# Shaping a helical minibinder against a bacterial DUF5615 protein

We begin with a 90-residue helical minibinder set against its target, a bacterial DUF5615 domain-containing protein. Every structure and outcome here is computed from models of the interface, and none is measured.

The target: MRLFIDECLSPTFARQLAELGHDAIHPLHGGRRGQLDHTVKDACIAEDRVIVTENVGDFKALLGKEPIHPGLIALPQTGRVQGWALILAALAFLERQGRDPMDALVNHCLEFDETGKPRLHPLFAPD

The starting binder: DKEKEERAEELRKRAVRLLKIVGEHDPELYKIASILVEIVEEPKGGEAEERAKRVIKEAENAAKNGFLKLVVRGMKPVVEEFFSVLKEMQ

In silico complex, binder last:
Amino acid sequence: MRLFIDECLSPTFARQLAELGHDAIHPLHGGRRGQLDHTVKDACIAEDRVIVTENVGDFKALLGKEPIHPGLIALPQTGRVQGWALILAALAFLERQGRDPMDALVNHCLEFDETGKPRLHPLFAPD
Amino acid sequence: DKEKEERAEELRKRAVRLLKIVGEHDPELYKIASILVEIVEEPKGGEAEERAKRVIKEAENAAKNGFLKLVVRGMKPVVEEFFSVLKEMQ
């Protein structure tokens, strides 16, 4: 997958995802430190990158106004160990959808319910 | 079945909208992808879905940047659901 790891998340997630064969970047390692959420959104749309974030409300609002976007993986605010476990659970869930994970996320948001189960739902500007 | 007809029309319009975005950004890619409009407006026979999938794959391979690849990939689930709805109407 092609992933953008939000600034508030551990930069080690991008390295760990790269070790698993994903194209993942973090602002600290890509020279994008301190970018506004709108700038991050525009760059990810232009580059076809899924956004991984704990800042769920802001990115839902931004992506909900777009006619098309690569998708959002919304993490609950947790520590680094639990955050990594949730990323792995999201990837495993997407692999089980019977299509390419990137195709499954177009105009969608992946979240976790109170029991820790992943849920995928539409997110985009209506026509 | 009126609900299914309305859903199919929504999905057709969505596919056309995504193709217009392609045309605004890359007219040469639009030439490849525009065959999809003909397919979704007259989805004849059992081969229509396979033709649509081939057009999308060709357009995806021809797309030259991340944004165009995203727009073309976004057509896949729309077309899949469109043909799924049509099958339920039979």

The binder presents helices 1 and 4. On helix 4, F67 leans on the target's I45 and makes a backbone hydrogen bond with its A46. Binder L70 nestles among target I45, D48, I68, H69, P70 and V106, while binder V71 also meets target I68. Then come the salt bridges: binder R73 to target D48 and D103, binder K76 to target D103, and binder E80 to target R99.

From helix 1, R14 rests against target F124, L18 against target I68, and R17 against target P67, with a salt bridge to target D127.

Each round mutates the template, meaning the best design so far, and is compared with it. Mutations always name binder positions.

## Helix 4 and the target's aspartates

Round 1 makes R73M, and the design ranks far worse. The arginine bridges target D48 and D103, lies along target M102 and hydrogen bonds to its backbone. With methionine, the model cannot place the binder reliably. Methionine is long and flexible too, so the likely deficit is the charged, hydrogen-bonding tip.

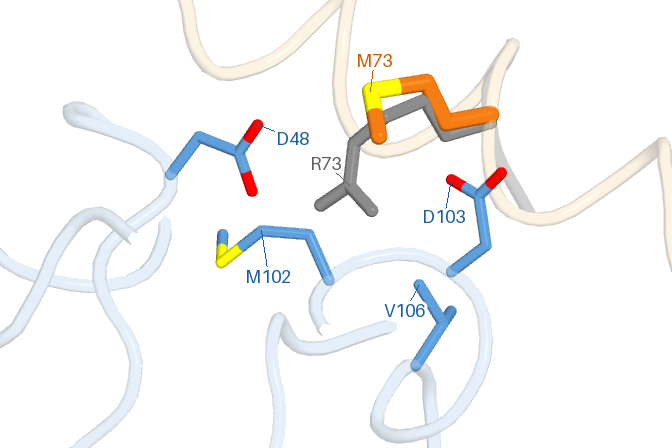
R73M laid onto the template's pose, with the old side chain gray, the new one orange and target D48, M102, D103 and V106 blue. Dashes in these pictures mark polar contacts in a single prediction; the text goes by what most predictions agree on, which may be fewer bonds.

Round 2 tries R73Y, and predicted affinity falls sharply. Again the pose is uncertain. Tyrosine can donate a hydrogen bond, but a neutral, rigid ring is presumably a poor substitute for a positive charge between two carboxylates.

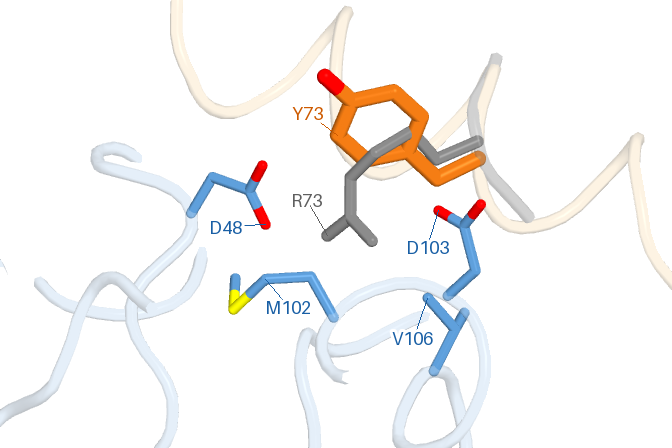
R73Y laid onto the template's pose, near target D48, M102, D103 and V106.

In round 3, R73Y/P77V is computed to be highly unfavorable. The template's P77 only grazes target R99, and the variant has no dependable pose. Since R73Y does this much damage alone, we learn little about the valine.

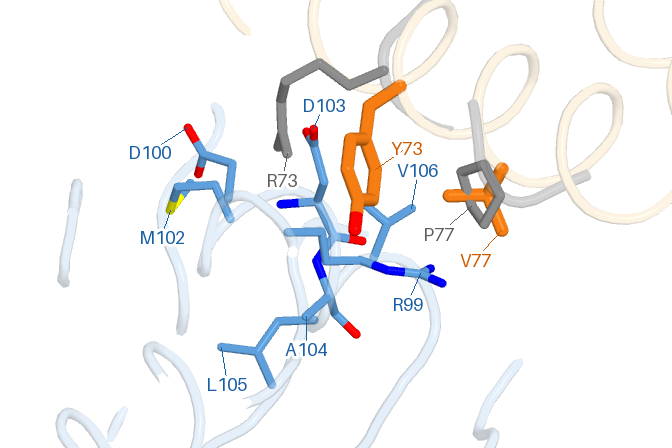
R73Y/P77V laid onto the template's pose, with target R99 and the stretch from M102 to V106.

## The middle of helix 4

With V71G in round 4, the modelled interface deteriorates badly, and no clear binding mode remains. Glycine removes the side chain that meets target I68 and makes the backbone more flexible. Either could unsettle this part of the helix.

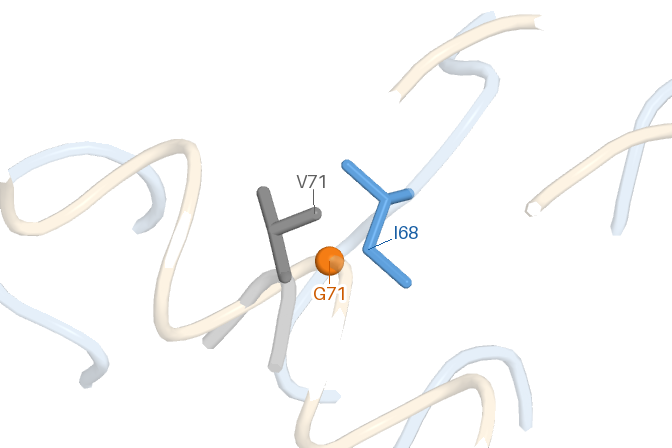
V71G beside target I68.

Round 5 pairs L70E/V71I and ranks far worse. The model loses its hold on the pose. Glutamate would bring a negative charge into largely nonpolar surroundings, right by target D48, which makes it the likelier culprit. Still, we cannot separate it from the larger isoleucine facing target I68.

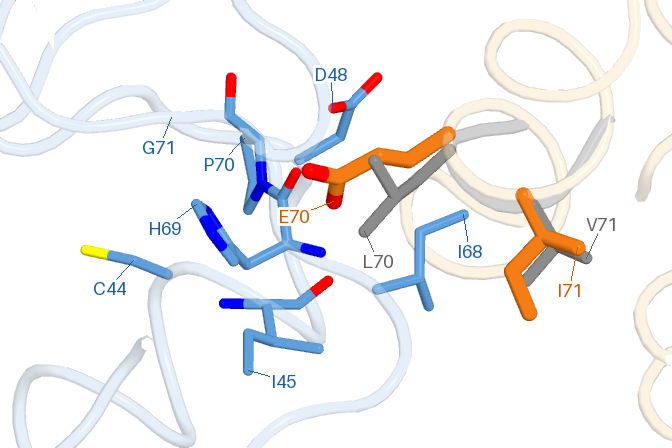
L70E/V71I laid onto the template's pose, among target I45, D48, I68, H69 and P70.

For round 6, G66R/R73Y is predicted to be very harmful. Binder G66 sits just within reach of target A46, E47 and D48, so an arginine there might find acidic partners. But the variant has no trustworthy pose, and losing R73 is enough to account for that.

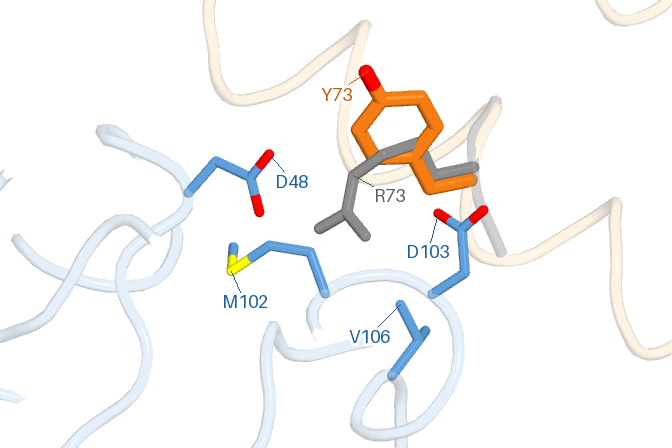
The R73Y mutation of this pair laid onto the template's pose, near target D48, M102 and D103.

Round 7 introduces K76P, and predicted affinity drops steeply. The lysine's salt bridge to target D103 is removed, and the binder's placement becomes doubtful. Proline also lacks the amide hydrogen a helix needs, and this one lands next to the binder's P77, so distortion may add to the lost charge.

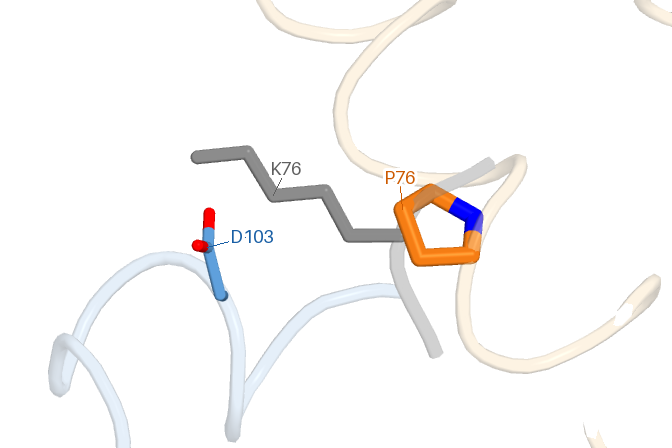
K76P beside target D103.

L70M, in round 8, ranks far worse. The leucine fills the hollow lined by target I45, I68, P70 and V106, whereas methionine yields no convincing complex. Both are hydrophobic and similar in size, which suggests that the site is sensitive to leucine's branched shape.

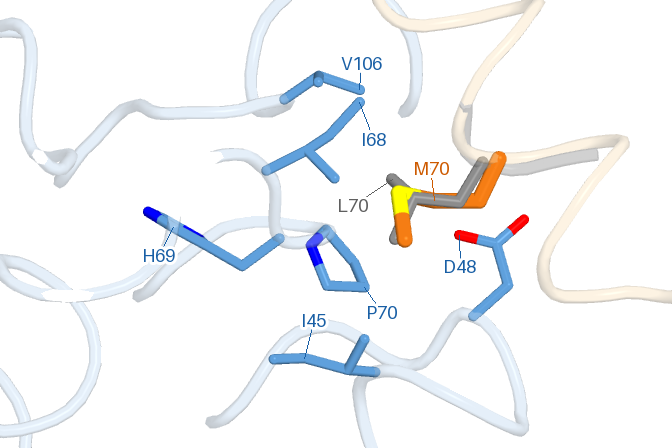
L70M among target I45, D48, I68, H69, P70 and V106.

## In and around the central patch

Round 9 brings G74W/E80Q, and the design ranks worse. Tryptophan lies against target I68 and V106, which the glycine hardly reached, while glutamine gives up the salt bridge to target R99.

Neighbors shift as well. Binder R73 settles closer against target D103 but loses its hydrogen bond to the M102 backbone. Near target D127, binder R17 makes less contact and the similarly charged binder E10 approaches. The added nonpolar contact apparently fails to cover these costs, though we cannot divide the blame between the mutations.

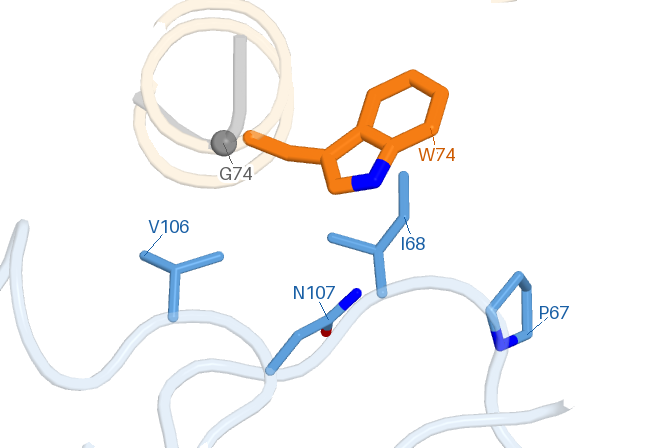
G74W with target P67, I68, V106 and N107.

In round 10, G66R/S84K is computed to be strongly unfavorable, with no reliable pose. Both mutations add positive charge, one near target E47 and D48, the other at a position with no lasting hold on the target. The contacts do not explain this result.

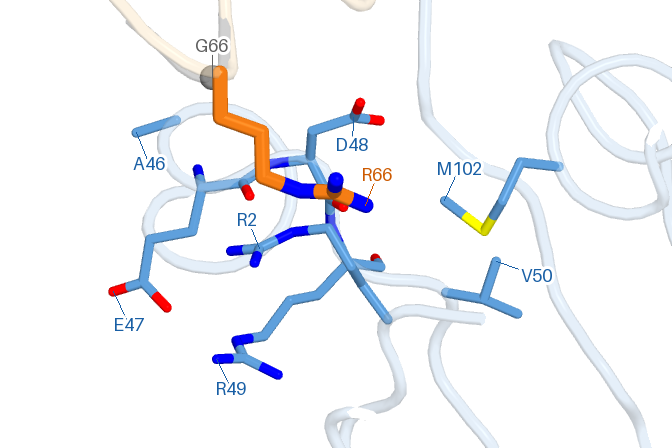
The G66R mutation of this pair laid onto the template's pose, near target R2, A46, E47 and D48.

Round 11 makes G23A, and predicted affinity rises. Neither residue at this helix 1 position engages the target, so contacts offer no explanation. Alanine favors helices much more than glycine does, and it may steady the binder itself. G23A enters the template.

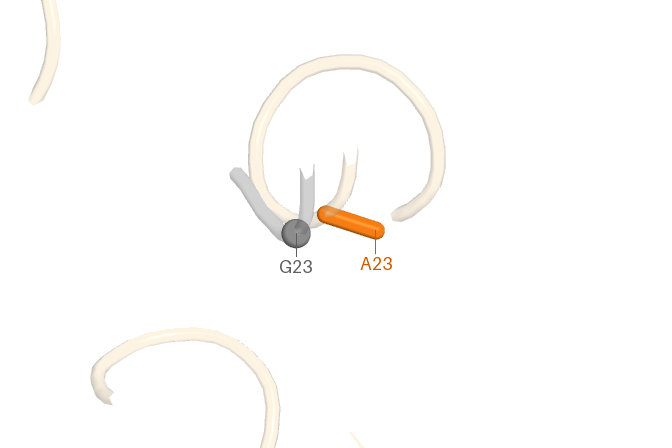
G23A, with no target residue close enough to draw.

With L70R in round 12, the modelled interface deteriorates severely, and the pose is again unresolved. Target D48 is nearby, but much of what surrounds the leucine is nonpolar. A long, charged side chain probably fits neither the shape nor the chemistry.

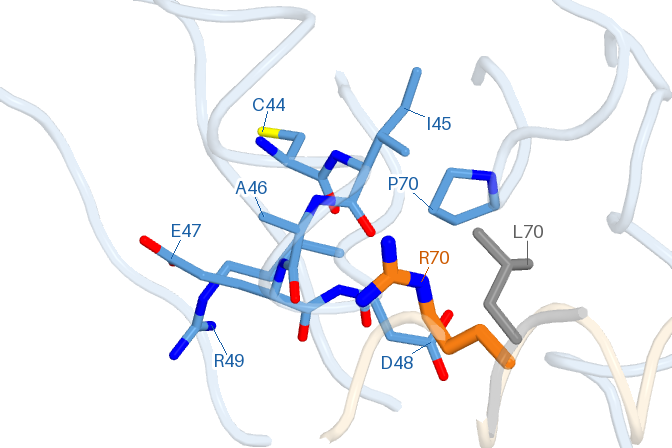
L70R laid onto the template's pose, near target I45, D48, R49 and P70.

## The flanks of the helix 4 contact

Round 13 tries P77N, and the design ranks far better. Where proline merely brushed target R99, asparagine hydrogen bonds to it and to the backbone of target D103. Binder R73 gains close contact with target D103 and V106, although its hydrogen bond to the M102 backbone goes, as does the salt bridge from binder E80 to target R99.

A short amide, able both to donate and to accept hydrogen bonds, seems well suited to this spot. Removing a proline may also relax helix 4. The template now carries G23A/P77N.

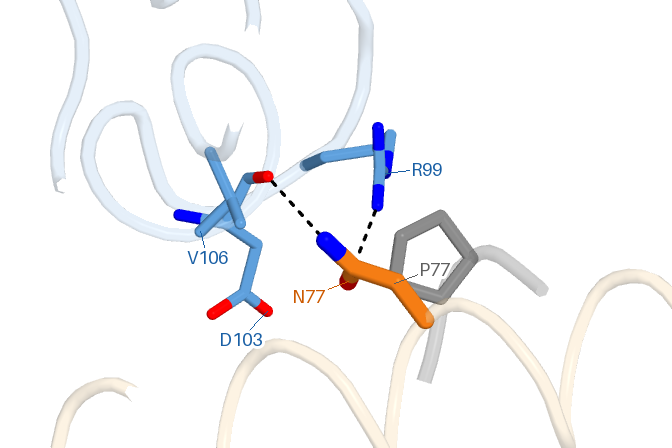
P77N with target R99, D103 and V106.

Round 14 tests G66R alone, and it is predicted to be harmless, ranking about level with the template. The arginine reaches beyond glycine's faint contacts to lie against target E47 and R2. The extra contact may be offset by repulsion from R2, which is also positive. The template stays as it is.

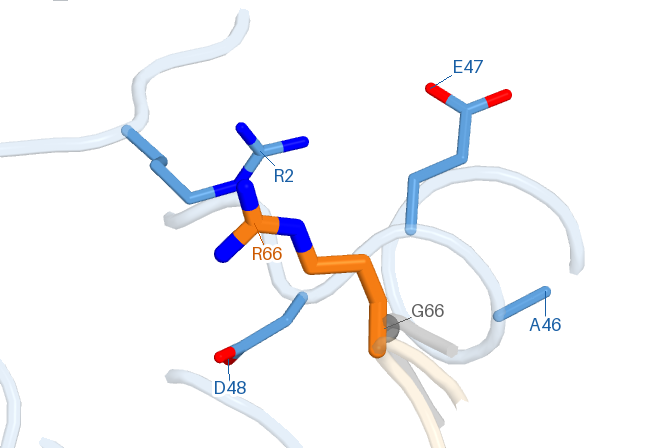
G66R with target R2, A46, E47 and D48.

In round 15, E42N/G66R is computed to be favorable. Binder R66 sits as it did in round 14, and loop position 42 stays clear of the target with either side chain. Binder R73 recovers its hydrogen bond to the target's M102 backbone, while binder R17 lets go of target D127.

Since G66R alone makes little difference on this same template, the gain points to E42N, at least in the presence of R66. Any effect is presumably indirect, perhaps through the loop's shape or the binder's overall charge. Both mutations join the template.

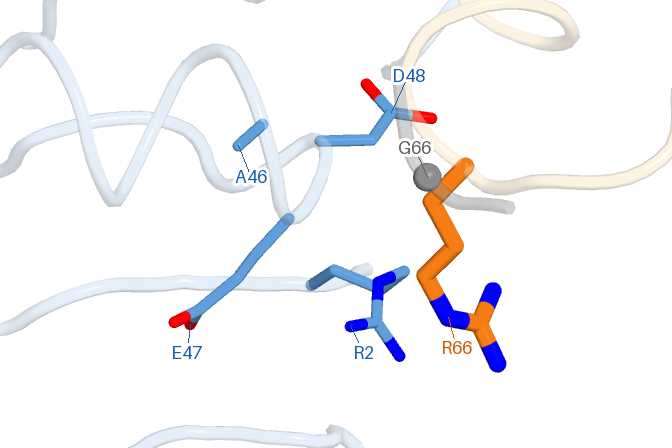
The G66R mutation of this pair, with target R2, A46, E47 and D48.

## Helix 1 and its neighbors on helix 4

Round 16 makes L18A, and predicted affinity falls a long way. Alanine is too short to keep leucine's contact with target I68. Binder I21 now touches I68, but binder R17 leaves target P67, and binder F67 loses its backbone hydrogen bond to target A46. The leucine thus appears to help seat both helices.

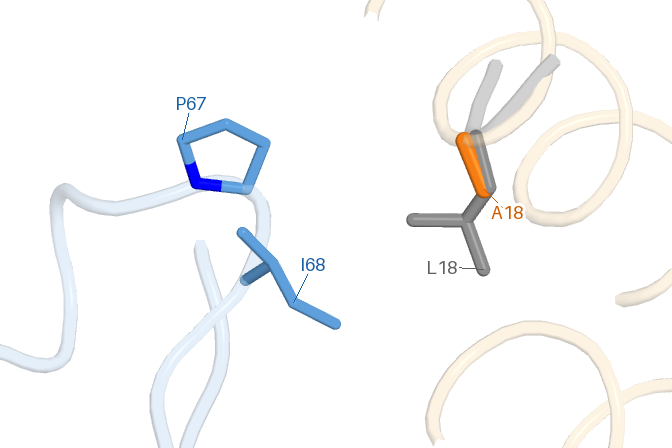
L18A beside target P67 and I68.

R14F/L70F, in round 17, ranks far worse. In this template, binder R14 hydrogen bonds to the backbone of target P67 and rests against target F124. Phenylalanine does neither, only skimming target P67 and N107.

At binder position 70, the ring keeps most of leucine's partners but misses target I45, and binder R73 slips off target V106. A poorer fit there would agree with the earlier rounds, but either mutation could be responsible.

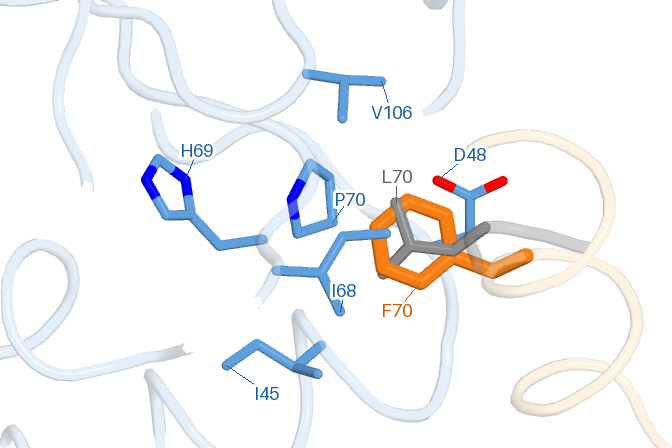
The L70F mutation of this pair, among target I45, D48, I68, H69, P70 and V106.

Round 18 combines R14Q/R73Y and is predicted to be very harmful. The model finds no secure placement. Both arginines are gone, one that held the target's P67 backbone and one that bridged its D48 and D103. Given round 2, R73Y probably suffices, leaving the glutamine's effect unknown.

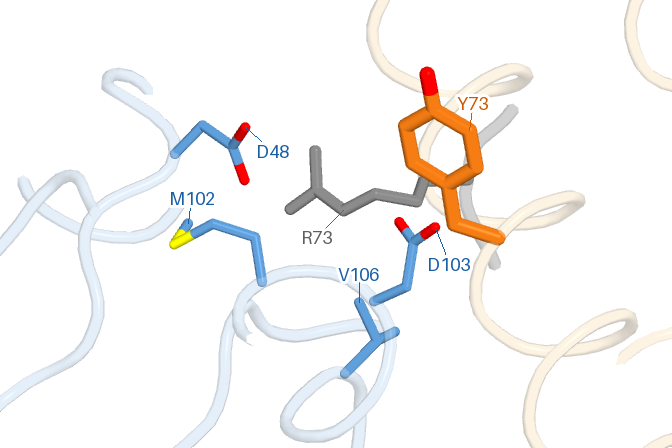
The R73Y mutation of this pair laid onto the template's pose, near target D48, M102, D103 and V106.

## The assembled interface

The best design overall comes from round 15 and carries G23A/E42N/G66R/P77N. It ranks far better than the start, and its interface is modelled with confidence.

Its sequence: DKEKEERAEELRKRAVRLLKIVAEHDPELYKIASILVEIVENPKGGEAEERAKRVIKEAENAAKNRFLKLVVRGMKNVVEEFFSVLKEMQ

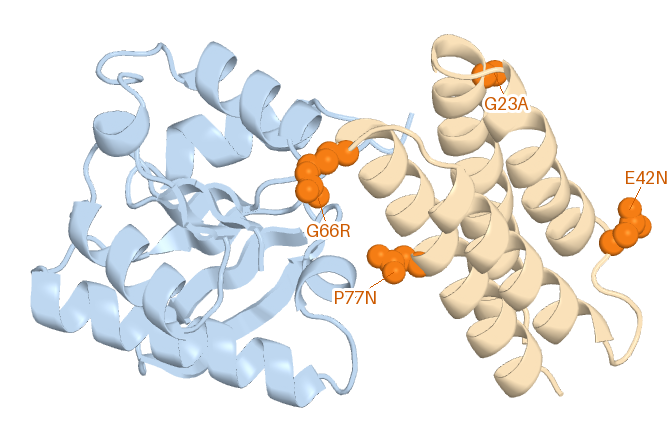
The whole final complex, with the target pale blue, the binder pale orange and the side chains that differ from the start as orange spheres.

## What this target wants

The predictions favor a closely fitted nonpolar center around the target's I45, I68, P70 and V106. On the binder, that means leucine at 70, supported by L18 and V71 against target I68. Binder F67, never varied here, covers target I45 and makes a backbone hydrogen bond to A46.

Beside that center, they favor positive charge facing the target's aspartates: arginine at binder position 73 for D48 and D103, and lysine at 76 for D103. Asparagine at binder position 77, reaching target R99 and the D103 backbone, gives the largest predicted gain from a single round. Binder R14 is worth keeping for the target's P67 backbone and F124, though it is never changed alone.

Away from the interface, the models prefer alanine at binder position 23 and, alongside an otherwise neutral R66, asparagine at 42. The salt bridges from binder E80 and R17 appear dispensable, since the best design has neither.

What the predictions discourage is replacing binder R73 with a neutral side chain, changing the shape or charge of L70, trimming L18 or V71, and placing proline in the contacting stretch of helix 4.